Engineer: The target is a cupin type-2 domain-containing protein, with this sequence: MAAQVFLKRGCVVASHRHESEQLTYILEGSLEFTLPSGKVRVGEGQVLVIPSNMEHGAMALEDTLDLDIFSPIREGWLTGQDHYLRRER

The starting antibody Fv, numbered sequentially along each chain, is: VH: QVQLVQSGAEVKKPGASVKVSCKASGYTFTYSAISWVRQAPGQGIEWMGWIIDYAGFANYAQKVQGRVTMTTDRSTSTAYMDLRSLRSDDTAVYYCARAPSLGPLVINLDNPLDVWGQGTTVTVSS VL: DVVMTQSPLSLPVTLGQPASISCRSSQSLLRKNGDNLLNWFQQRPGQSPRRLIYKASNRASGVPDRFSGSGSGTDFTLKISRVEAEDVGFYYCMQTRQLPYTFGGGTKVEIK

Predicted complex (target, then binder):
Amino acid sequence: MAAQVFLKRGCVVASHRHESEQLTYILEGSLEFTLPSGKVRVGEGQVLVIPSNMEHGAMALEDTLDLDIFSPIREGWLTGQDHYLRRER
Amino acid sequence: QVQLVQSGAEVKKPGASVKVSCKASGYTFTYSAISWVRQAPGQGIEWMGWIIDYAGFANYAQKVQGRVTMTTDRSTSTAYMDLRSLRSDDTAVYYCARAPSLGPLVINLDNPLDVWGQGTTVTVSS
Amino acid sequence: DVVMTQSPLSLPVTLGQPASISCRSSQSLLRKNGDNLLNWFQQRPGQSPRRLIYKASNRASGVPDRFSGSGSGTDFTLKISRVEAEDVGFYYCMQTRQLPYTFGGGTKVEIK
Repeated sequence: MAAQVFLKRGCVVASHRHESEQLTYILEGSLEFTLPSGKVRVGEGQVLVIPSNMEHGAMALEDTLDLDIFSPIREGWLTGQDHYLRRER
Repeated sequence: QVQLVQSGAEVKKPGASVKVSCKASGYTFTYSAISWVRQAPGQGIEWMGWIIDYAGFANYAQKVQGRVTMTTDRSTSTAYMDLRSLRSDDTAVYYCARAPSLGPLVINLDNPLDVWGQGTTVTVSS
Repeated sequence: DVVMTQSPLSLPVTLGQPASISCRSSQSLLRKNGDNLLNWFQQRPGQSPRRLIYKASNRASGVPDRFSGSGSGTDFTLKISRVEAEDVGFYYCMQTRQLPYTFGGGTKVEIK
């Protein structure tokens, strides 16, 4: 399953984990991910792979458009809720 | 040492299919990306698409969309390009080439094609 | 699709002299972060292409310092400061600013 996600600069995605493997392809902008191994910046034209059940959080370093791909399909996406599109203060 | 080794030359008739293999060694193939390009005799280079070793995620050039399928086999560290409904203008040398890694989980698609396979000549003729 | 136009198509050179190849894109290759997504490749006779330059001006590992790239936006140049016999072959630019990736038509470098 694939979805485009827009994150306003400063938006924080709280640390979480899920059974699905995740691929995040940054189309515009950049994210700083917090992984068990430390922080990693992922910018335009780069892809981060998140293995099954790896804890991860992220912060948008600038307005960011990314493509998220999950295998198998993440249940939250099946319900039609796209929480990544909501702006946070 | 990083290396991509491709399958041997193929001669095909129009309407047939060809599947070219690209075996990677000297680096971690899991979650990596491979591009496929081709070069017709006496011609320039044409990008056909890339595949990431993750759930078959691929992006194909429009010109070959619908006729090409790219796959990976993680257990053998091998990428494949299957081109169907061959035409004489598909005659070319086909190359695989990888995207470099910026870390164990990060792929750089902006600066691709840092290591190339040796090429596979595919000839399509009546 | 981004159209990449190289000039010249053929470049006869004298050993030890400089050579210059131009590449022009139909759209800007500049990202907001300042990167110019233009690559240069060399293909020696009978060989696979090899990457020389990425992000317009960065030499790839193992590439001699006589190769340099410059330019921004839509206009880019590959220079060889002092041509050697092993530099004979075809040179291609390629953009990665957007899909599909597209190559220039190539420049043949040959010794006079």

Analyst: All structures here are computed rather than measured, as is every verdict on whether an edit helps, harms or preserves binding.

Engineer: The first trial is L109E, in CDR-H3 of the heavy chain (HC). What happens?

Analyst: It underperforms the starting design in silico. HC L109 rests against the target's Y25 and V47 and makes a backbone hydrogen bond with its G45. Glutamate keeps only a contact with G45, and the antibody repositions. A charge probably suits this hydrophobic patch poorly. The starting design remains our template, the design that edits are made on.

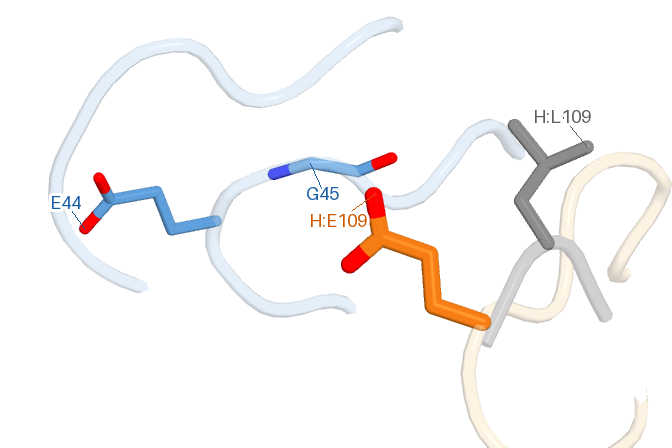
HC L109E near target E44 and G45, with the old binder laid onto the new pose; the old side chain is gray, the new one orange and the target's residues blue. Only one of the repeated predictions is pictured each time, with dashes for its possible hydrogen bonds; a bond that most other predictions lack is treated as absent in the text.

Engineer: And HC V106F, in the same loop?

Analyst: Predicted affinity decreases. Valine only grazes the target's V40 and Q46 through L48, while phenylalanine presses against V40, V42 and Q46. However, HC L102 loses target Q46 and HC L105 loses target M54, so the ring may gain its contacts at its neighbors' expense.

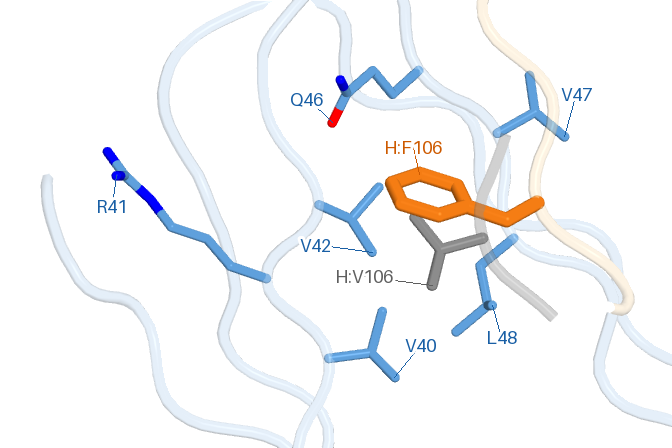
HC V106F with target V40 to V42 and Q46 to L48.

Engineer: What about HC T30R, in CDR-H1?

Analyst: That comes out ahead in the prediction. Threonine has no lasting contact with the target, whereas the long, positive arginine forms a salt bridge with target E21, the likely source of the gain. The edit joins the template.

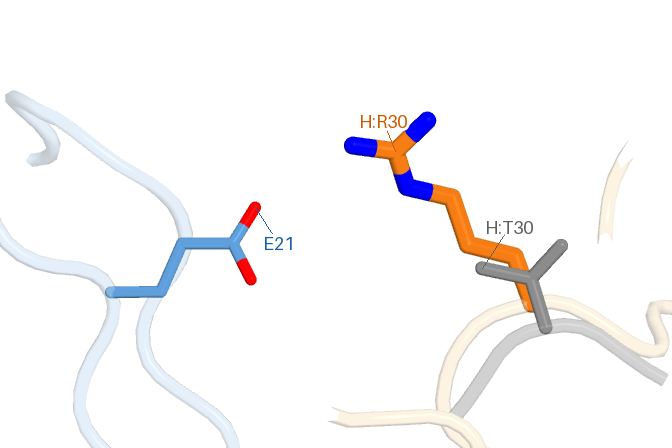
HC T30R with target E21.

Engineer: On the light chain (LC), what does R31N do?

Analyst: It is computed to be unfavorable. LC R31, in CDR-L1, lies against target E44, forms a salt bridge with it and hydrogen bonds to its backbone. The shorter, neutral asparagine keeps none of this, suggesting that reach and charge matter here.

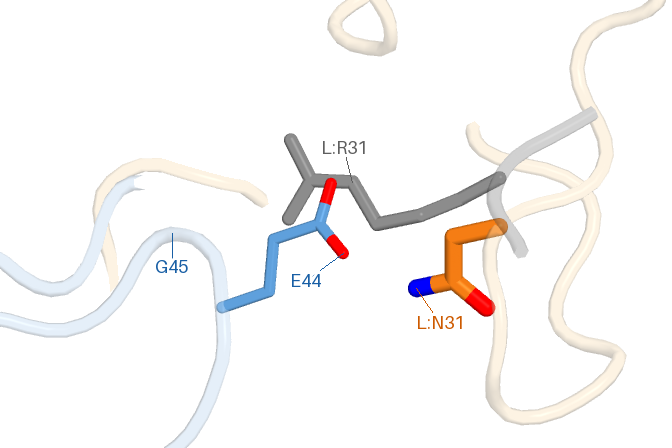
LC R31N with target E44 and G45.

Engineer: Suppose HC Y31H, F57R and L105G go in together.

Analyst: The design is expected to be a far weaker binder. In the template, HC Y31 hydrogen bonds to target E21 and touches V49, HC F57 lies on target L23, L67 and I69, and HC L105 meets target V49, P51 and M54. The variant cannot be placed reliably, so its contacts are unknown and no single edit can be blamed.

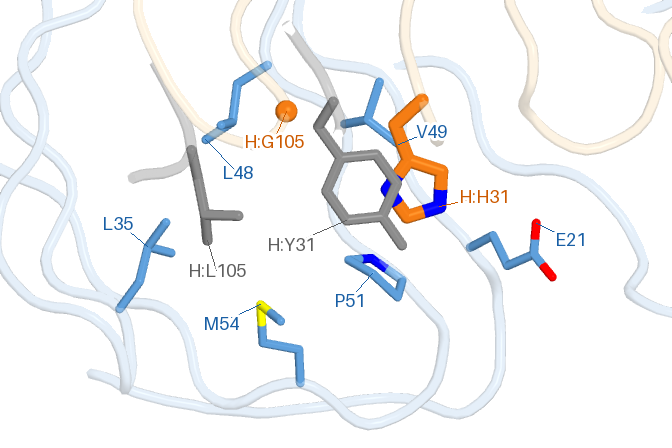
HC L105G and Y31H with target E21, L35, L48, V49, P51 and M54.

Engineer: What if the only edit is HC L105D?

Analyst: Predicted affinity decreases sharply. Aspartate preserves the backbone hydrogen bond to target V49 but gives up leucine's packing against V49, P51 and M54. A short, charged side chain seems a poor match for that nonpolar surface.

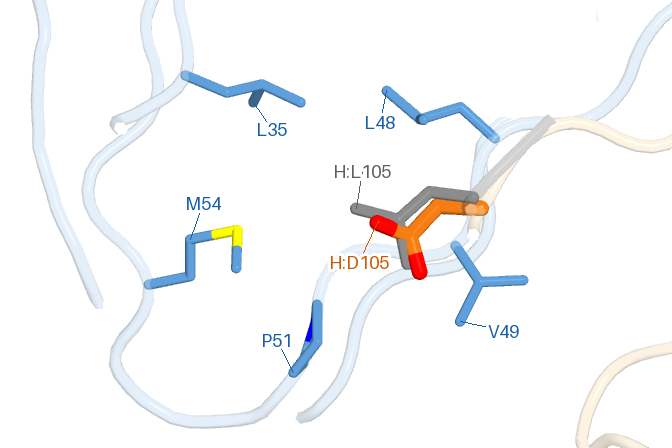
HC L105D with target L35, L48, V49, P51 and M54.

Engineer: And the opposite charge, HC L105R?

Analyst: It also comes out behind in the prediction, though by less. Arginine keeps the backbone bond and the contacts with target V49 and P51, losing M54. Its long aliphatic stem may partly stand in for leucine, as aspartate cannot.

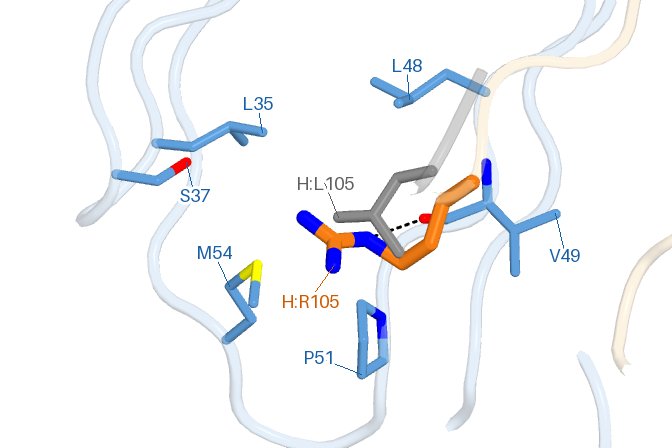
HC L105R with target L35, S37, L48, V49, P51 and M54.

Engineer: How does arginine fare in HC L109R?

Analyst: It underperforms by a wide margin in silico. It still meets target Y25 and bonds to the G45 backbone, but loses V47. Farther away, HC R30 and Y31 both let go of target E21. Either charge at HC 109 costs the V47 contact, which points to a preference for a hydrophobic side chain.

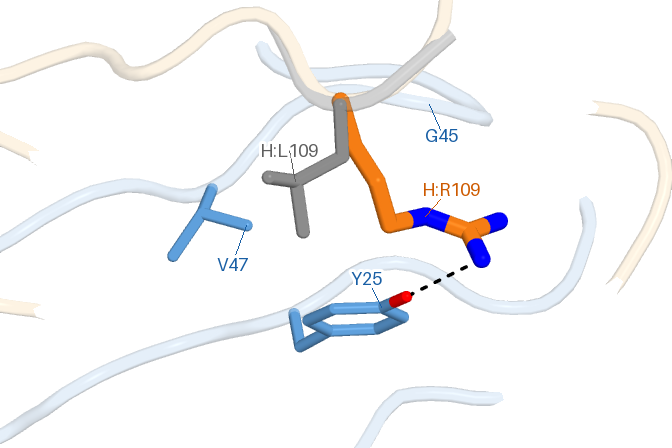
HC L109R with target Y25, G45 and V47.

Engineer: What about swapping isomers, with HC I107L?

Analyst: A weaker binder is expected. The backbone hydrogen bond to target V47 survives, but both this residue and HC I52 stop packing against V47. Isoleucine branches closer to the backbone, and that shape probably fits better along the target's strand.

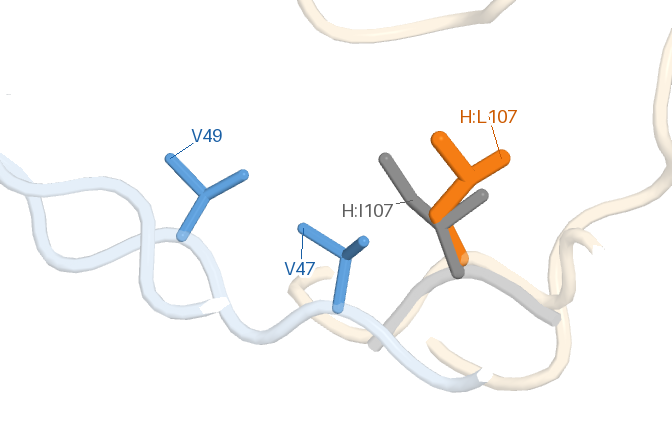
HC I107L with target V47 and V49.

Engineer: The next trial combines HC P112D with LC K32R and D35E.

Analyst: Together they are computed to be favorable, and all three enter the template. None of the old residues holds a contact with the target. Of the new ones, only LC R32 reaches it, brushing the acidic E28, E44 and D63, while the salt bridge from HC R30 to target E21 disappears. Charge complementarity may help, but the credit cannot be divided among the edits.

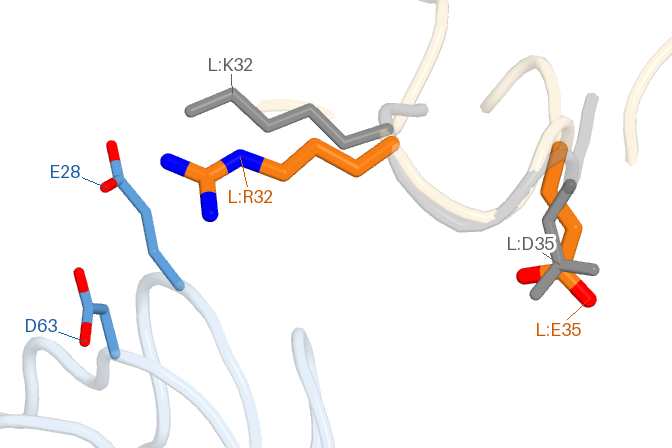
LC K32R and D35E with target E28 and D63.

Engineer: What does HC A33V do, in CDR-H1?

Analyst: Predicted affinity increases, so it is carried forward. Neither alanine nor valine makes a persistent target contact, yet the antibody settles differently. HC Y54 gains a hydrogen bond to target E21 and a contact with I73. HC F57 leaves target L23 and I69 for I73, and HC I52 also leaves L23. The bulkier valine may act indirectly, by adjusting how the loops sit.

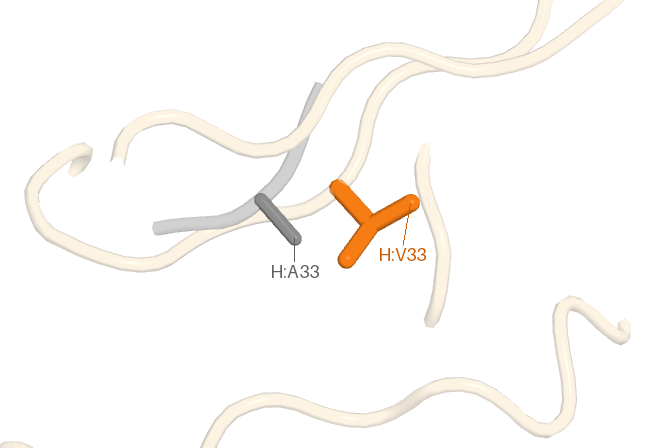
HC A33V, with no target residue close enough to be drawn.

Engineer: And HC F57Q, in CDR-H2?

Analyst: Predicted affinity is about the same. Phenylalanine now lies against target I73, R74, E75 and L78. Glutamine keeps L78 and adds a hydrogen bond to the R74 backbone, which may offset the lost packing. The template keeps phenylalanine.

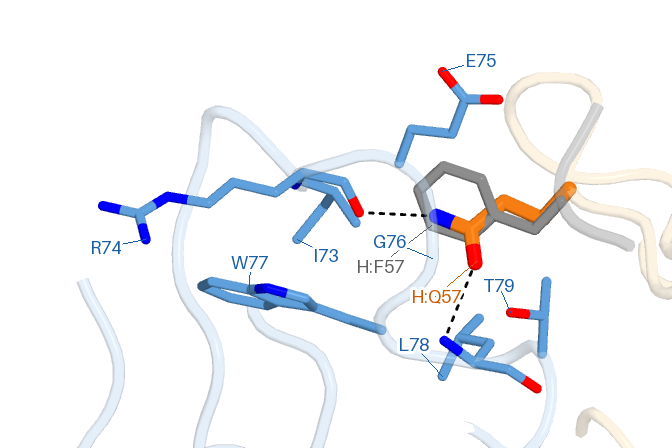
HC F57Q with target I73 through T79.

Engineer: How about lengthening an acidic side chain, with HC D110E?

Analyst: That comes out far behind in the prediction. Both residues merely skim target E44 and G45, so local contacts do not explain the size of the loss. The antibody does move: HC Y54 and F57 lose target I73, and HC F57 returns to I69, partly undoing the arrangement that came with HC A33V.

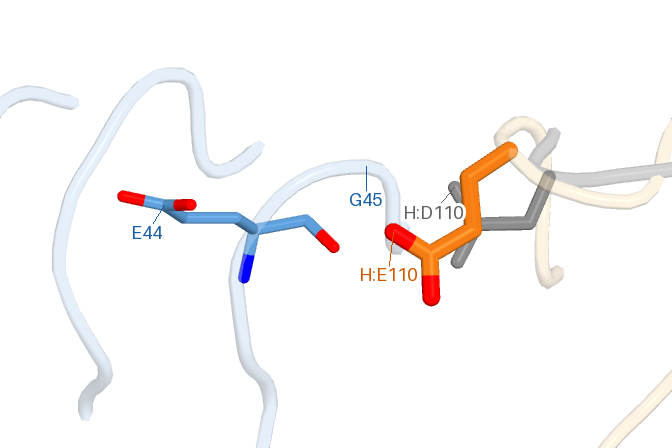
HC D110E with target E44 and G45.

Engineer: What if HC Y54F removes the tyrosine's hydroxyl?

Analyst: The edit is computed to be unfavorable. Tyrosine hydrogen bonds to target E21 and touches L23 and I73. Phenylalanine cannot make that bond, and in an altered pose it trades I73 for target Q22, V49, I69 and S71. HC R30 and Y31 regain target E21, but HC F57 loses target I73 and E75. The hydroxyl may help hold the template's orientation.

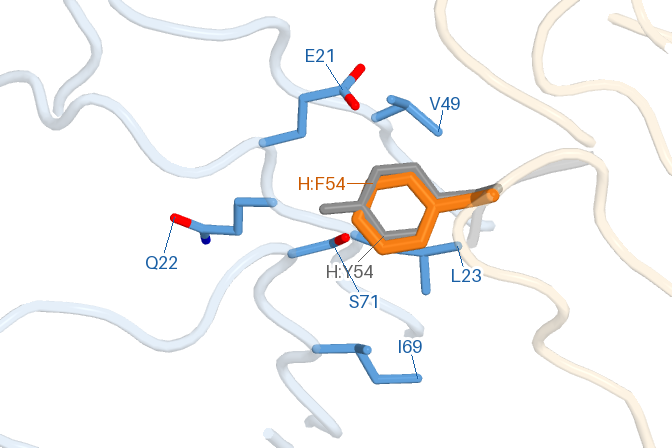
HC Y54F with target E21, Q22, L23, V49, I69 and S71, the old binder laid onto the new pose.

Engineer: Back in CDR-H3, what about HC L102T?

Analyst: It underperforms in silico. Leucine leans on target Q46, which the smaller threonine apparently cannot reach. HC V106 and N108 pick up Q46, but the complex rearranges, and HC Y54 and F57 again lose target I73. Leucine may help keep the antibody seated.

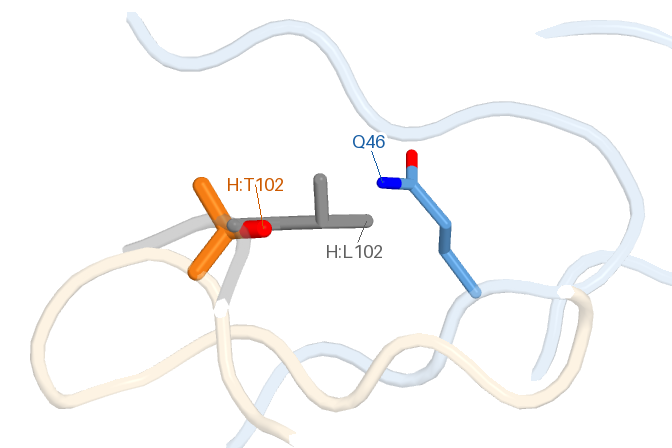
HC L102T with target Q46.

Engineer: And HC A58Y, in CDR-H2?

Analyst: Predicted affinity decreases. The backbone of HC A58 hydrogen bonds to target E75. Tyrosine loses that bond without finding a stable replacement, and HC F57 loses E75 too. The large ring may hinder the loop's close approach.

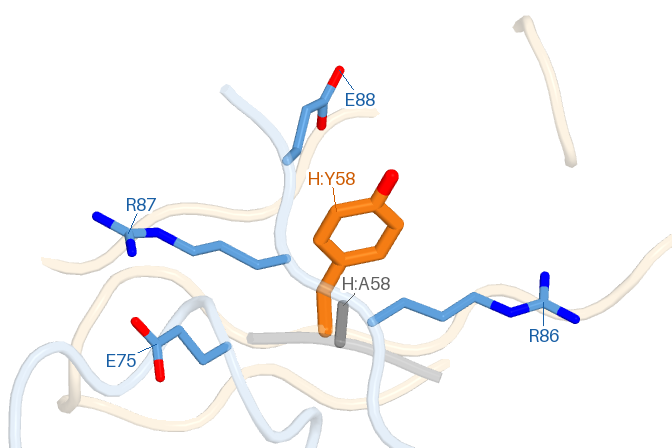
HC A58Y with target E75 and R86 to E88.

Engineer: Which design is best overall?

Analyst: The template carrying HC T30R, A33V and P112D with LC K32R and D35E. It is expected to be a far stronger binder than the starting design, and its interface is modelled with confidence. Its sequence is: VH: QVQLVQSGAEVKKPGASVKVSCKASGYTFRYSVISWVRQAPGQGIEWMGWIIDYAGFANYAQKVQGRVTMTTDRSTSTAYMDLRSLRSDDTAVYYCARAPSLGPLVINLDNDLDVWGQGTTVTVSS VL: DVVMTQSPLSLPVTLGQPASISCRSSQSLLRRNGENLLNWFQQRPGQSPRRLIYKASNRASGVPDRFSGSGSGTDFTLKISRVEAEDVGFYYCMQTRQLPYTFGGGTKVEIK

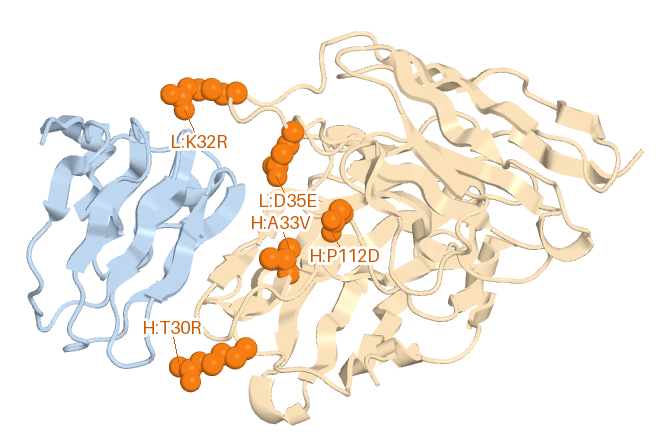
The whole final complex, with the target pale blue, the binder pale orange and side chains that differ from the start as orange spheres.

Engineer: So what does this target want from a binder?

Analyst: The predictions favor a CDR-H3 that makes backbone hydrogen bonds to target G45, V47 and V49 and covers the surrounding surface with aliphatic side chains. That means HC L105 against target P51 and M54, HC I107 against V47 and V49, HC L109 against Y25 and V47, and HC L102 against Q46.

In CDR-H2, they favor tyrosine at HC 54 for target E21 and a small residue at HC 58 near target E75, while HC 57 accepts phenylalanine or glutamine. Arginine suits the acidic spots: LC R31 pairs with target E44, and LC R32 lies against target E28, though its own contribution is untested. HC R30 helps when introduced, but its salt bridge does not persist.

They disfavor charge at HC 105 or 109, an aromatic ring at HC 58 or 106, and leucine at HC 107. Even positions with little or no target contact need care, since the predictions prefer valine to alanine at HC 33 and strongly prefer aspartate to glutamate at HC 110.